Client: The target is the Halobacterial output domain-containing protein from Actinosynnema, possibly a single domain of it.

Target sequence: MPVLEGFTRTEDTPDWIRCWEREISGVPVYVVFTDDESESDVDEEFLTAILSDVDGVVAAARSAAEEHLGSDAFSEPSITLNPPDSMVVRFGECEVEGWGELGVGVDFTGFVVTGVTDFADAEDAEDAEAEHEGH

Starting minibinder: SEAEKIVNLYMKVGSRILLRKIRRKVVRMPGPKEVVEEILREAEKKDSRYRRLFEKAFKEVLSQ

Computed backbone of the complex, before any changes:
Amino acid sequence: MPVLEGFTRTEDTPDWIRCWEREISGVPVYVVFTDDESESDVDEEFLTAILSDVDGVVAAARSAAEEHLGSDAFSEPSITLNPPDSMVVRFGECEVEGWGELGVGVDFTGFVVTGVTDFADAEDAEDAEAEHEGH
Amino acid sequence: SEAEKIVNLYMKVGSRILLRKIRRKVVRMPGPKEVVEEILREAEKKDSRYRRLFEKAFKEVLSQ
Repeated sequence: MPVLEGFTRTEDTPDWIRCWEREISGVPVYVVFTDDESESDVDEEFLTAILSDVDGVVAAARSAAEEHLGSDAFSEPSITLNPPDSMVVRFGECEVEGWGELGVGVDFTGFVVTGVTDFADAEDAEDAEAEHEGH
Repeated sequence: SEAEKIVNLYMKVGSRILLRKIRRKVVRMPGPKEVVEEILREAEKKDSRYRRLFEKAFKEVLSQ
């Protein structure tokens, strides 16, 4: 509860997903849990750092996306934290030809960029499945 | 429906990690092919680009 102070529970989620949301500087911030995760899994210092500098997080993500794609034409940022210390900055609009039809994501572990993804590309989900499942 | 909730949430929050969590859960449900077909129908109603995404994400389930 205290770690998510100021967040509101997202309505109409599947029963096995809990999503909390808050808007800071016009940027939605989400924290997402599945059945096997709890609010105590959140790195409180990490979340606090994100919330205290949302604009800086978005700027870092935009720089990474620009380096990767050669454009800075990204808008509609949002941040999603997946406990304990992973986050994705999503840009919902992107003007790079052939890329980002559903948006562009910049993946972080802590504050270290680990990738730039096209949300329309399910092939990345296959690779990530191996990381999560341990198969 | 649960399929509509999955689609709505993903369209709102969509991330690579969330898609993996959805895939992991759905494949373990009773009748996973039927669940995926419902997800595809709900996605088509809202945004066919998301239907295409989910078709790719669940291609192994759909081919069974």

Consultant: All structures and effects described here are model predictions, untested by experiment.

Client: What does G14V/R16K/R20Y do to the binder?

Consultant: Predicted affinity falls sharply, with no reliable bound structure. In the parent sequence, loop residue Gly14 grazes target Arg90 and Phe119, while in helix 2 Arg16 pairs with target Asp107 and Arg20 rests on Ala125. Added bulk may crowd these sites, but no single replacement can be blamed.

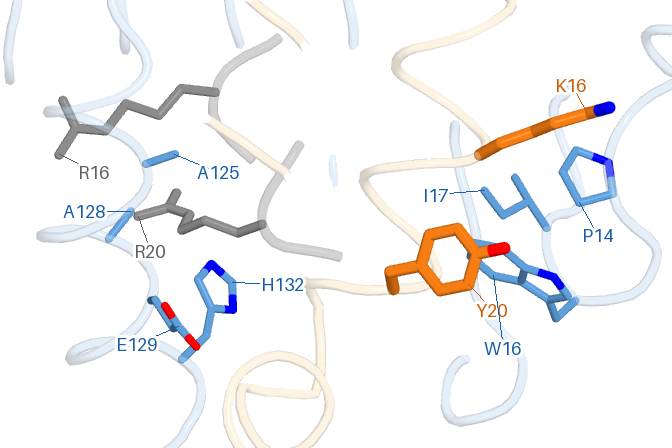
R16K and R20Y laid onto the parent's pose near target Ala125 and Glu129, with old side chains gray, new ones orange and target residues blue. Here and below, any dashes link polar atoms that lie close in one sampled model; the description keeps to bonds found in a majority of the models.

Client: And R28M/Y50L?

Consultant: It is predicted to be neutral, so the parent stays. Position 28 makes no lasting contact either way. In helix 4, Leu50 keeps the tyrosine's contact with target Leu102 but loses its hydrogen bond to Arg90, which therefore seems dispensable.

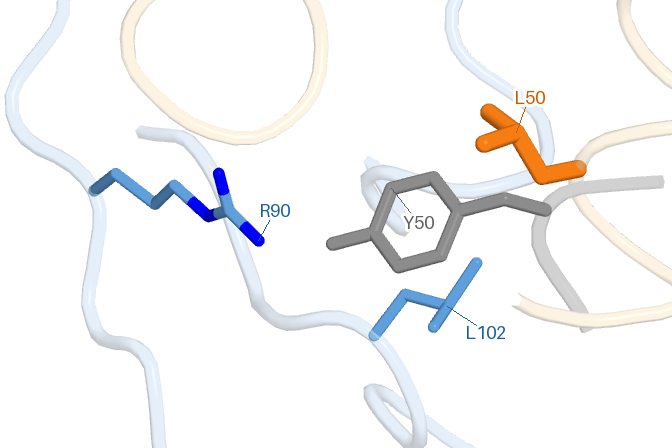
Y50L with target Arg90 and Leu102.

Client: What about K5M/E42V?

Consultant: Predicted affinity holds steady, and neither is kept. Met5 in helix 1 lies against target Asp12, Thr13 and Pro14 as lysine does, suggesting that the charge is unnecessary. Position 42 in helix 3 stays off the interface.

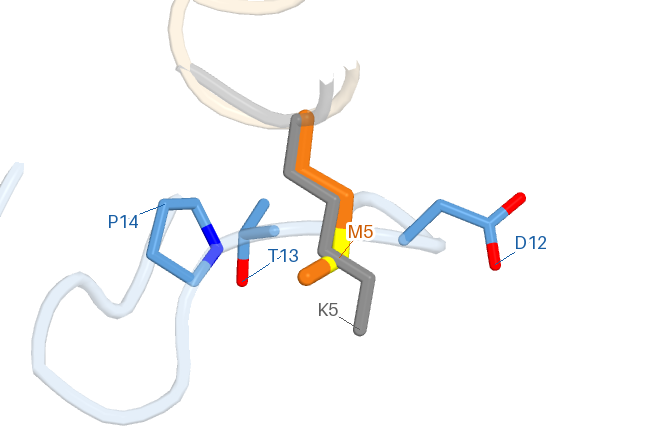
K5M with target Asp12, Thr13 and Pro14.

Client: How does Y50F/K56L fare?

Consultant: It ranks level with the parent, which stays. Phe50 still meets target Leu102, though it lacks the hydroxyl that bonds to Arg90. Position 56 only skims target Ala120 and Ala122 with either side chain.

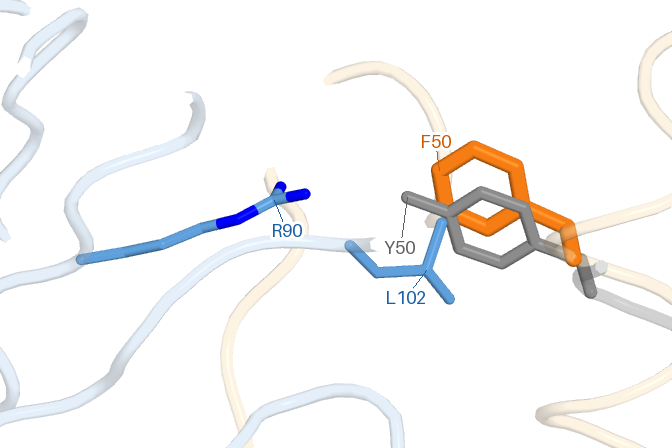
Y50F with target Arg90 and Leu102.

Client: What happens with K5M/Y10I?

Consultant: It is predicted to boost binding and becomes the parent sequence. Met5 keeps the lysine's contacts. In helix 1, Tyr10 hardly reaches target Phe119, whereas Ile10 settles against it, joined by binder Leu19. Since K5M appeared in a neutral candidate, this hydrophobic fit around the aromatic ring is the likelier cause.

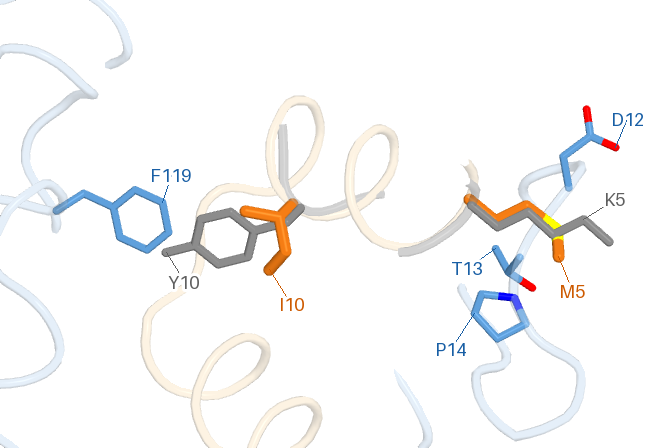
K5M and Y10I with target Asp12, Thr13, Pro14 and Phe119.

Client: And E2L/A57R on that parent?

Consultant: The pair is predicted to be neutral and is dropped. Leu2 retains target Pro14 but cannot accept the glutamate's hydrogen bond from Trp16. Arg57 only brushes target Glu123, which alanine sits against, so the new charge finds no salt bridge.

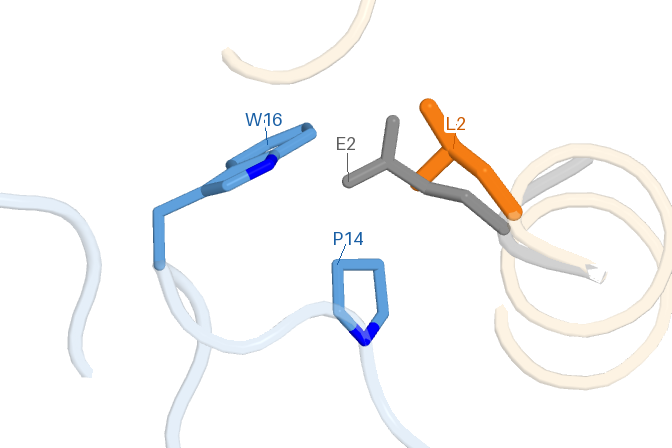
E2L with target Pro14 and Trp16.

Client: What about L9I/I17L/L19H?

Consultant: It ranks far lower, with no dependable pose. In the parent, Leu9 covers target Thr13, Ile17 and Cys19, binder Ile17 meets Asn82, and Leu19 touches Phe119. Altered branching or a polar histidine could spoil these fits, though their effects cannot be separated.

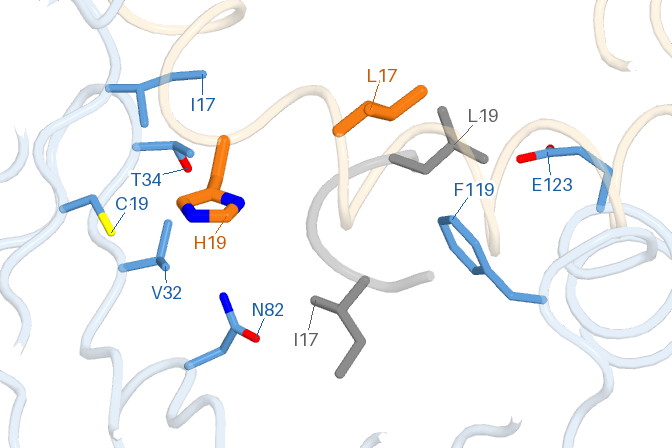
I17L and L19H laid onto the parent's pose near target Asn82 and Phe119.

Client: How about M11Q/G14V?

Consultant: Predicted affinity falls. Val14 now presses on target Arg90 and Phe119, but position 11 loses its backbone hydrogen bond to Arg90. Both G14V candidates rank lower, hinting that the loop needs glycine's small size or backbone freedom.

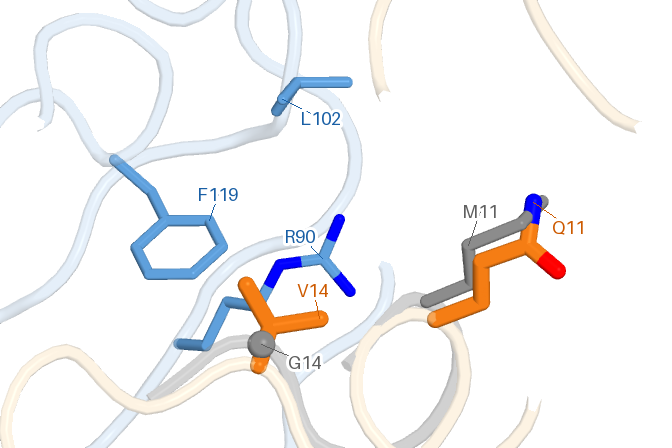
M11Q and G14V with target Arg90, Leu102 and Phe119.

Client: What does L18V/R23M/K25N give in helix 2?

Consultant: Predicted affinity barely moves, so the parent stands. Val18 gains firmer contact with target Val32, while Met23 forfeits salt bridges to Glu123 and Glu126. Asn25 stays on target Trp16 and trades the Asp35 salt bridge for a hydrogen bond to Thr34. Gains and losses may cancel.

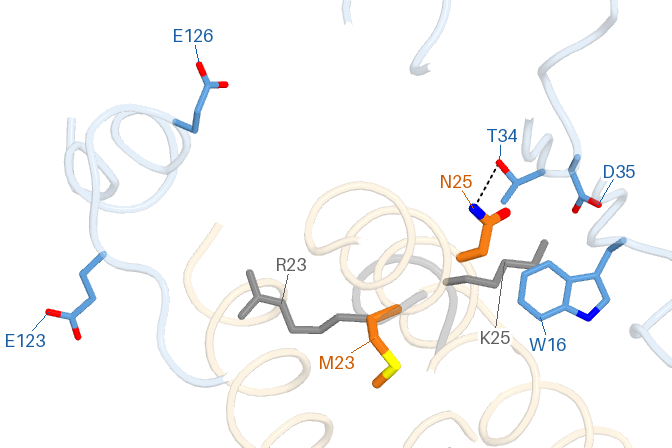
R23M and K25N with target Trp16, Thr34, Asp35, Glu123 and Glu126.

Client: And R16S/R51Y/K59R?

Consultant: This is predicted to be beneficial and becomes the parent sequence. Ser16 gives up salt bridges to target Asp107 and Glu129, and position 51 remains out of contact. Arg59 in helix 4 pairs with target Asp124 and Asp127, which lysine does not hold. Target Arg90 now bonds to the binder backbone at Gly14 instead of Met11. Arginine's grip on the acidic helix may help, but no candidate isolates it.

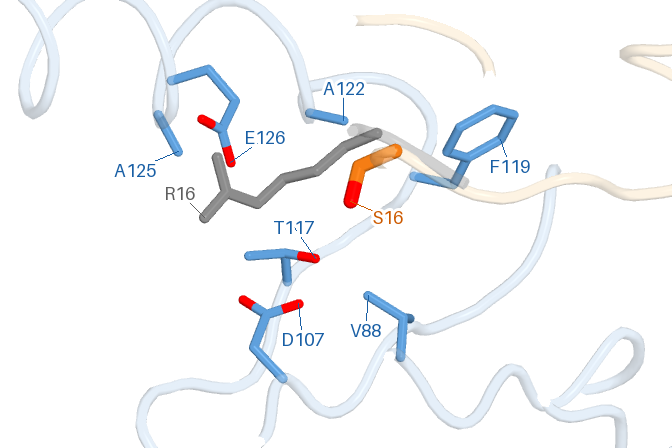
R16S with target Val88, Asp107, Phe119 and Ala122.

Client: What follows from L19K/K21E/R59Y?

Consultant: It is predicted to diminish binding greatly. Lys19 stays at target Phe119 and adds a hydrogen bond to its backbone. However, Glu21 loses the lysine's links to target Glu37 and Asn82, and Tyr59 loses its aspartate partners. Removing positive charges that face acidic residues plausibly costs the most.

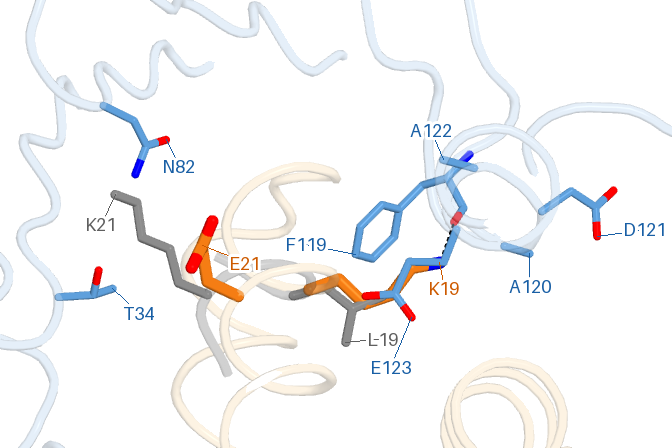
L19K and K21E with target Thr34, Asn82 and Phe119.

Client: What about K12F/K56N/A57N?

Consultant: Predicted affinity falls steeply. In helix 1, Phe12 loses the lysine's contact with target Thr10 and its salt bridge to Glu21. Asn56 loses the bridge to target Asp121. Asn57 gains a hydrogen bond to the target's Ala122 backbone, apparently too little to compensate.

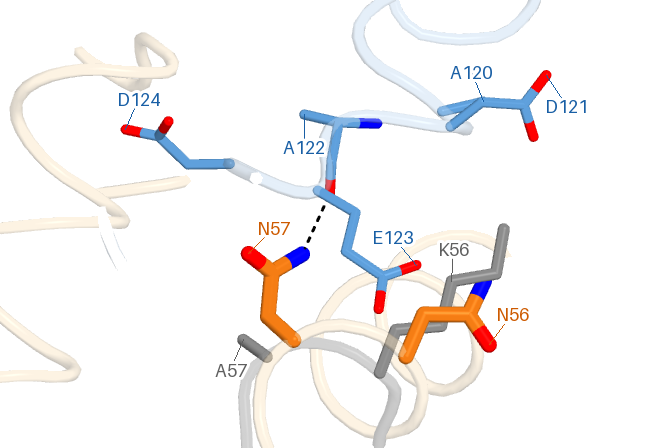
K56N and A57N with target Ala120, Asp121, Ala122 and Glu123.

Client: How does L9Y/V13Y/K25R compare?

Consultant: It ranks far lower. Tyr9 spreads from target Thr13 across Thr10, Asp12 and Pro14 and adds hydrogen bonds to the target backbone. Tyr13 adds target Cys19 to Tyr30, and Arg25 keeps the lysine's partners. The new contacts do not explain the drop, although binder Lys12 and Ser15 lose contacts, so the rings may displace their neighbors.

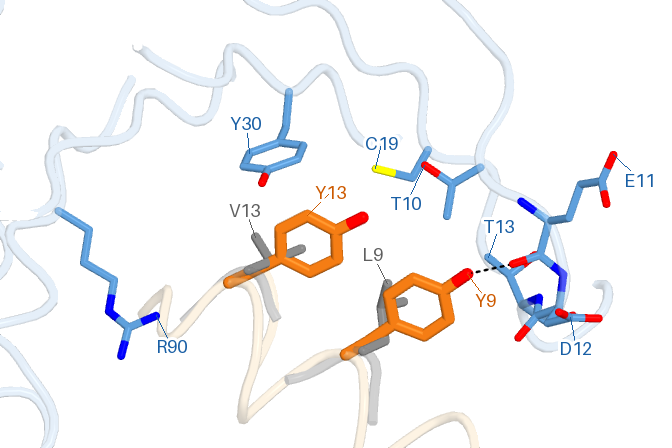
L9Y and V13Y with target Thr10, Thr13, Cys19 and Tyr30.

Client: And S16L/K25V/R49W?

Consultant: It is predicted to be neutral and is not kept. Leu16 reaches target Ala122 and Glu123, while Val25 keeps Trp16 but loses Asp35. Trp49 covers target Glu101, Leu102 and Ala120 but loses the hydrogen bond to the Glu101 backbone. Extra hydrophobic contact seems only to offset the lost polar bonds.

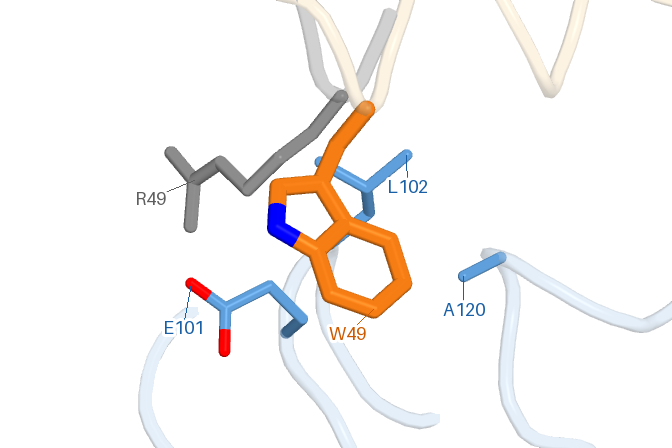
R49W with target Glu101, Leu102 and Ala120.

Client: What about R23M/Y50M?

Consultant: The pair is predicted to be deleterious. Met23 loses the salt bridge to target Asp127, while Met50 still touches Leu102. R23M appeared in a neutral candidate on an earlier parent, so the lost bridge may not be the whole cause.

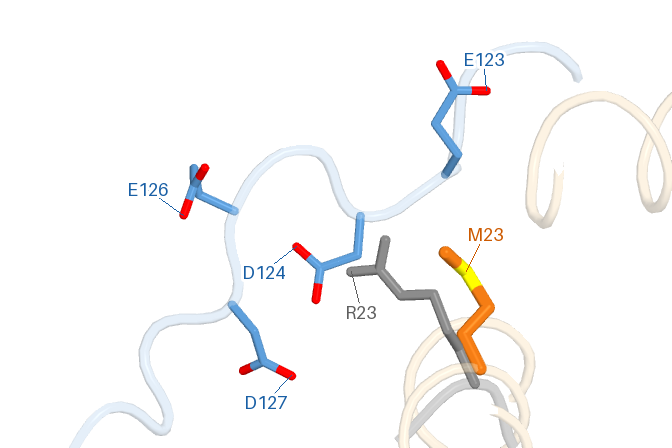
R23M with target Glu123, Asp124, Glu126 and Asp127.

Client: And R23K/K25E/K56A?

Consultant: Predicted affinity is about unchanged, and the parent stays. Salt bridges to target Asp127, Asp35 and Asp121 all disappear, and Glu25 sits near the like-charged Asp36, though still against Trp16. The contacts do not explain this tolerance, but these bridges appear expendable here.

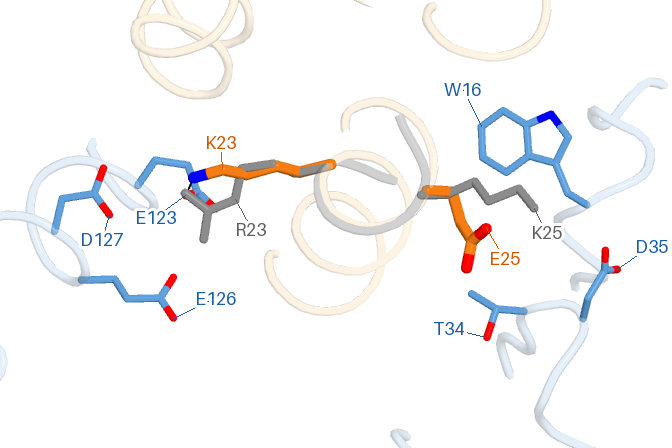
R23K and K25E with target Trp16, Thr34, Asp35 and Asp127.

Client: How does E2Y/V13I/R23L do?

Consultant: It ranks lower. Tyr2 keeps the hydrogen bond to target Trp16 but no longer lies against it, Ile13 adds Thr80 to Tyr30, and Leu23 loses Asp127. Binder Ile6 also leaves target Trp16, and Gly14 loses its bond to Arg90, so a shift in seating may contribute.

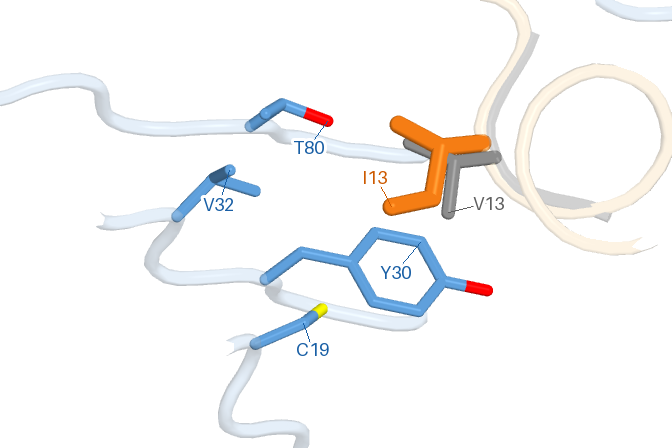
V13I with target Cys19, Tyr30, Val32 and Thr80.

Client: What about K12L/K25Y/L53P?

Consultant: It is predicted to be strongly deleterious. Leu12 loses target Glu21, and Tyr25 keeps Trp16 but loses Asp35. Pro53 retains target Leu102, Phe119 and Ala120, yet proline may distort helix 4, where Arg49 loses its hydrogen bond to target Glu101. Both candidates lacking Lys12 rank far lower, making that loss another suspect.

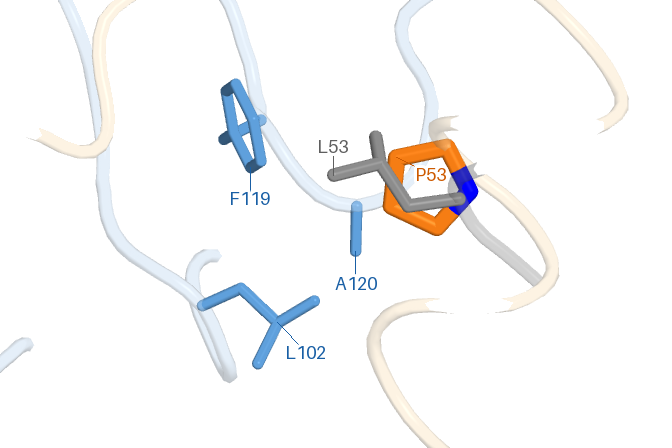
L53P with target Leu102, Phe119 and Ala120.

Client: And I6L/K56R?

Consultant: It is predicted to be neutral, so the parent stays. Leu6 meets target Pro14 and Trp16 as isoleucine does. Arg56 keeps target Asp121 and adds bonds to Asp124 and the Ala120 backbone, perhaps too exposed to water to contribute much.

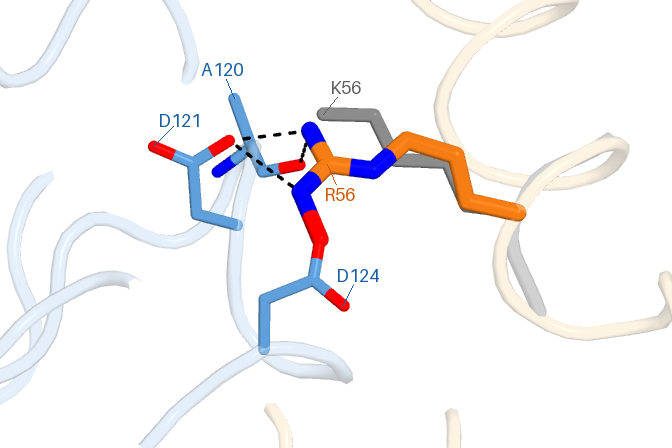
K56R with target Ala120, Asp121 and Asp124.

Client: Which design is best overall?

Consultant: The one carrying K5M/Y10I/R16S/R51Y/K59R. It ranks far higher than the start and has a confidently predicted interface.

Final sequence: SEAEMIVNLIMKVGSSILLRKIRRKVVRMPGPKEVVEEILREAEKKDSRYYRLFEKAFREVLSQ

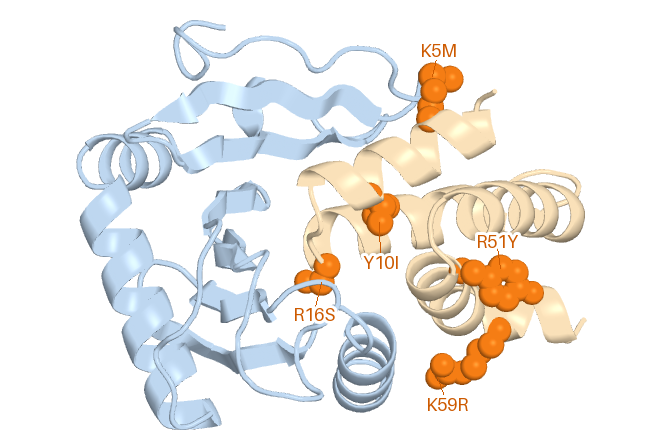
The final complex, with the target pale blue, the binder pale orange and side chains that differ from the start as orange spheres.

Client: What does this target want from a binder?

Consultant: The predictions favor aliphatic side chains against its hydrophobic residues: binder Ile10, Leu19 and Leu53 at target Phe119, and Ile6 and Ile22 at Trp16. They also favor keeping binder Leu9, Val13 and Ile17 on the neighboring surface, and Gly14 beside target Arg90.

Around these, they favor positive charges, with binder Lys12 facing target Glu21, Lys21 facing Glu37, and Arg59 facing Asp124 and Asp127. Binder positions 5, 25, 49 and 56 tolerate varied chemistry.

They disfavor valine at binder position 14, large rings at 9 and 13, hydrophobic residues at 12, polar ones at 19, an acid at 21 and proline at 53. Each of these appears only alongside other replacements, so the individual warnings remain inferences.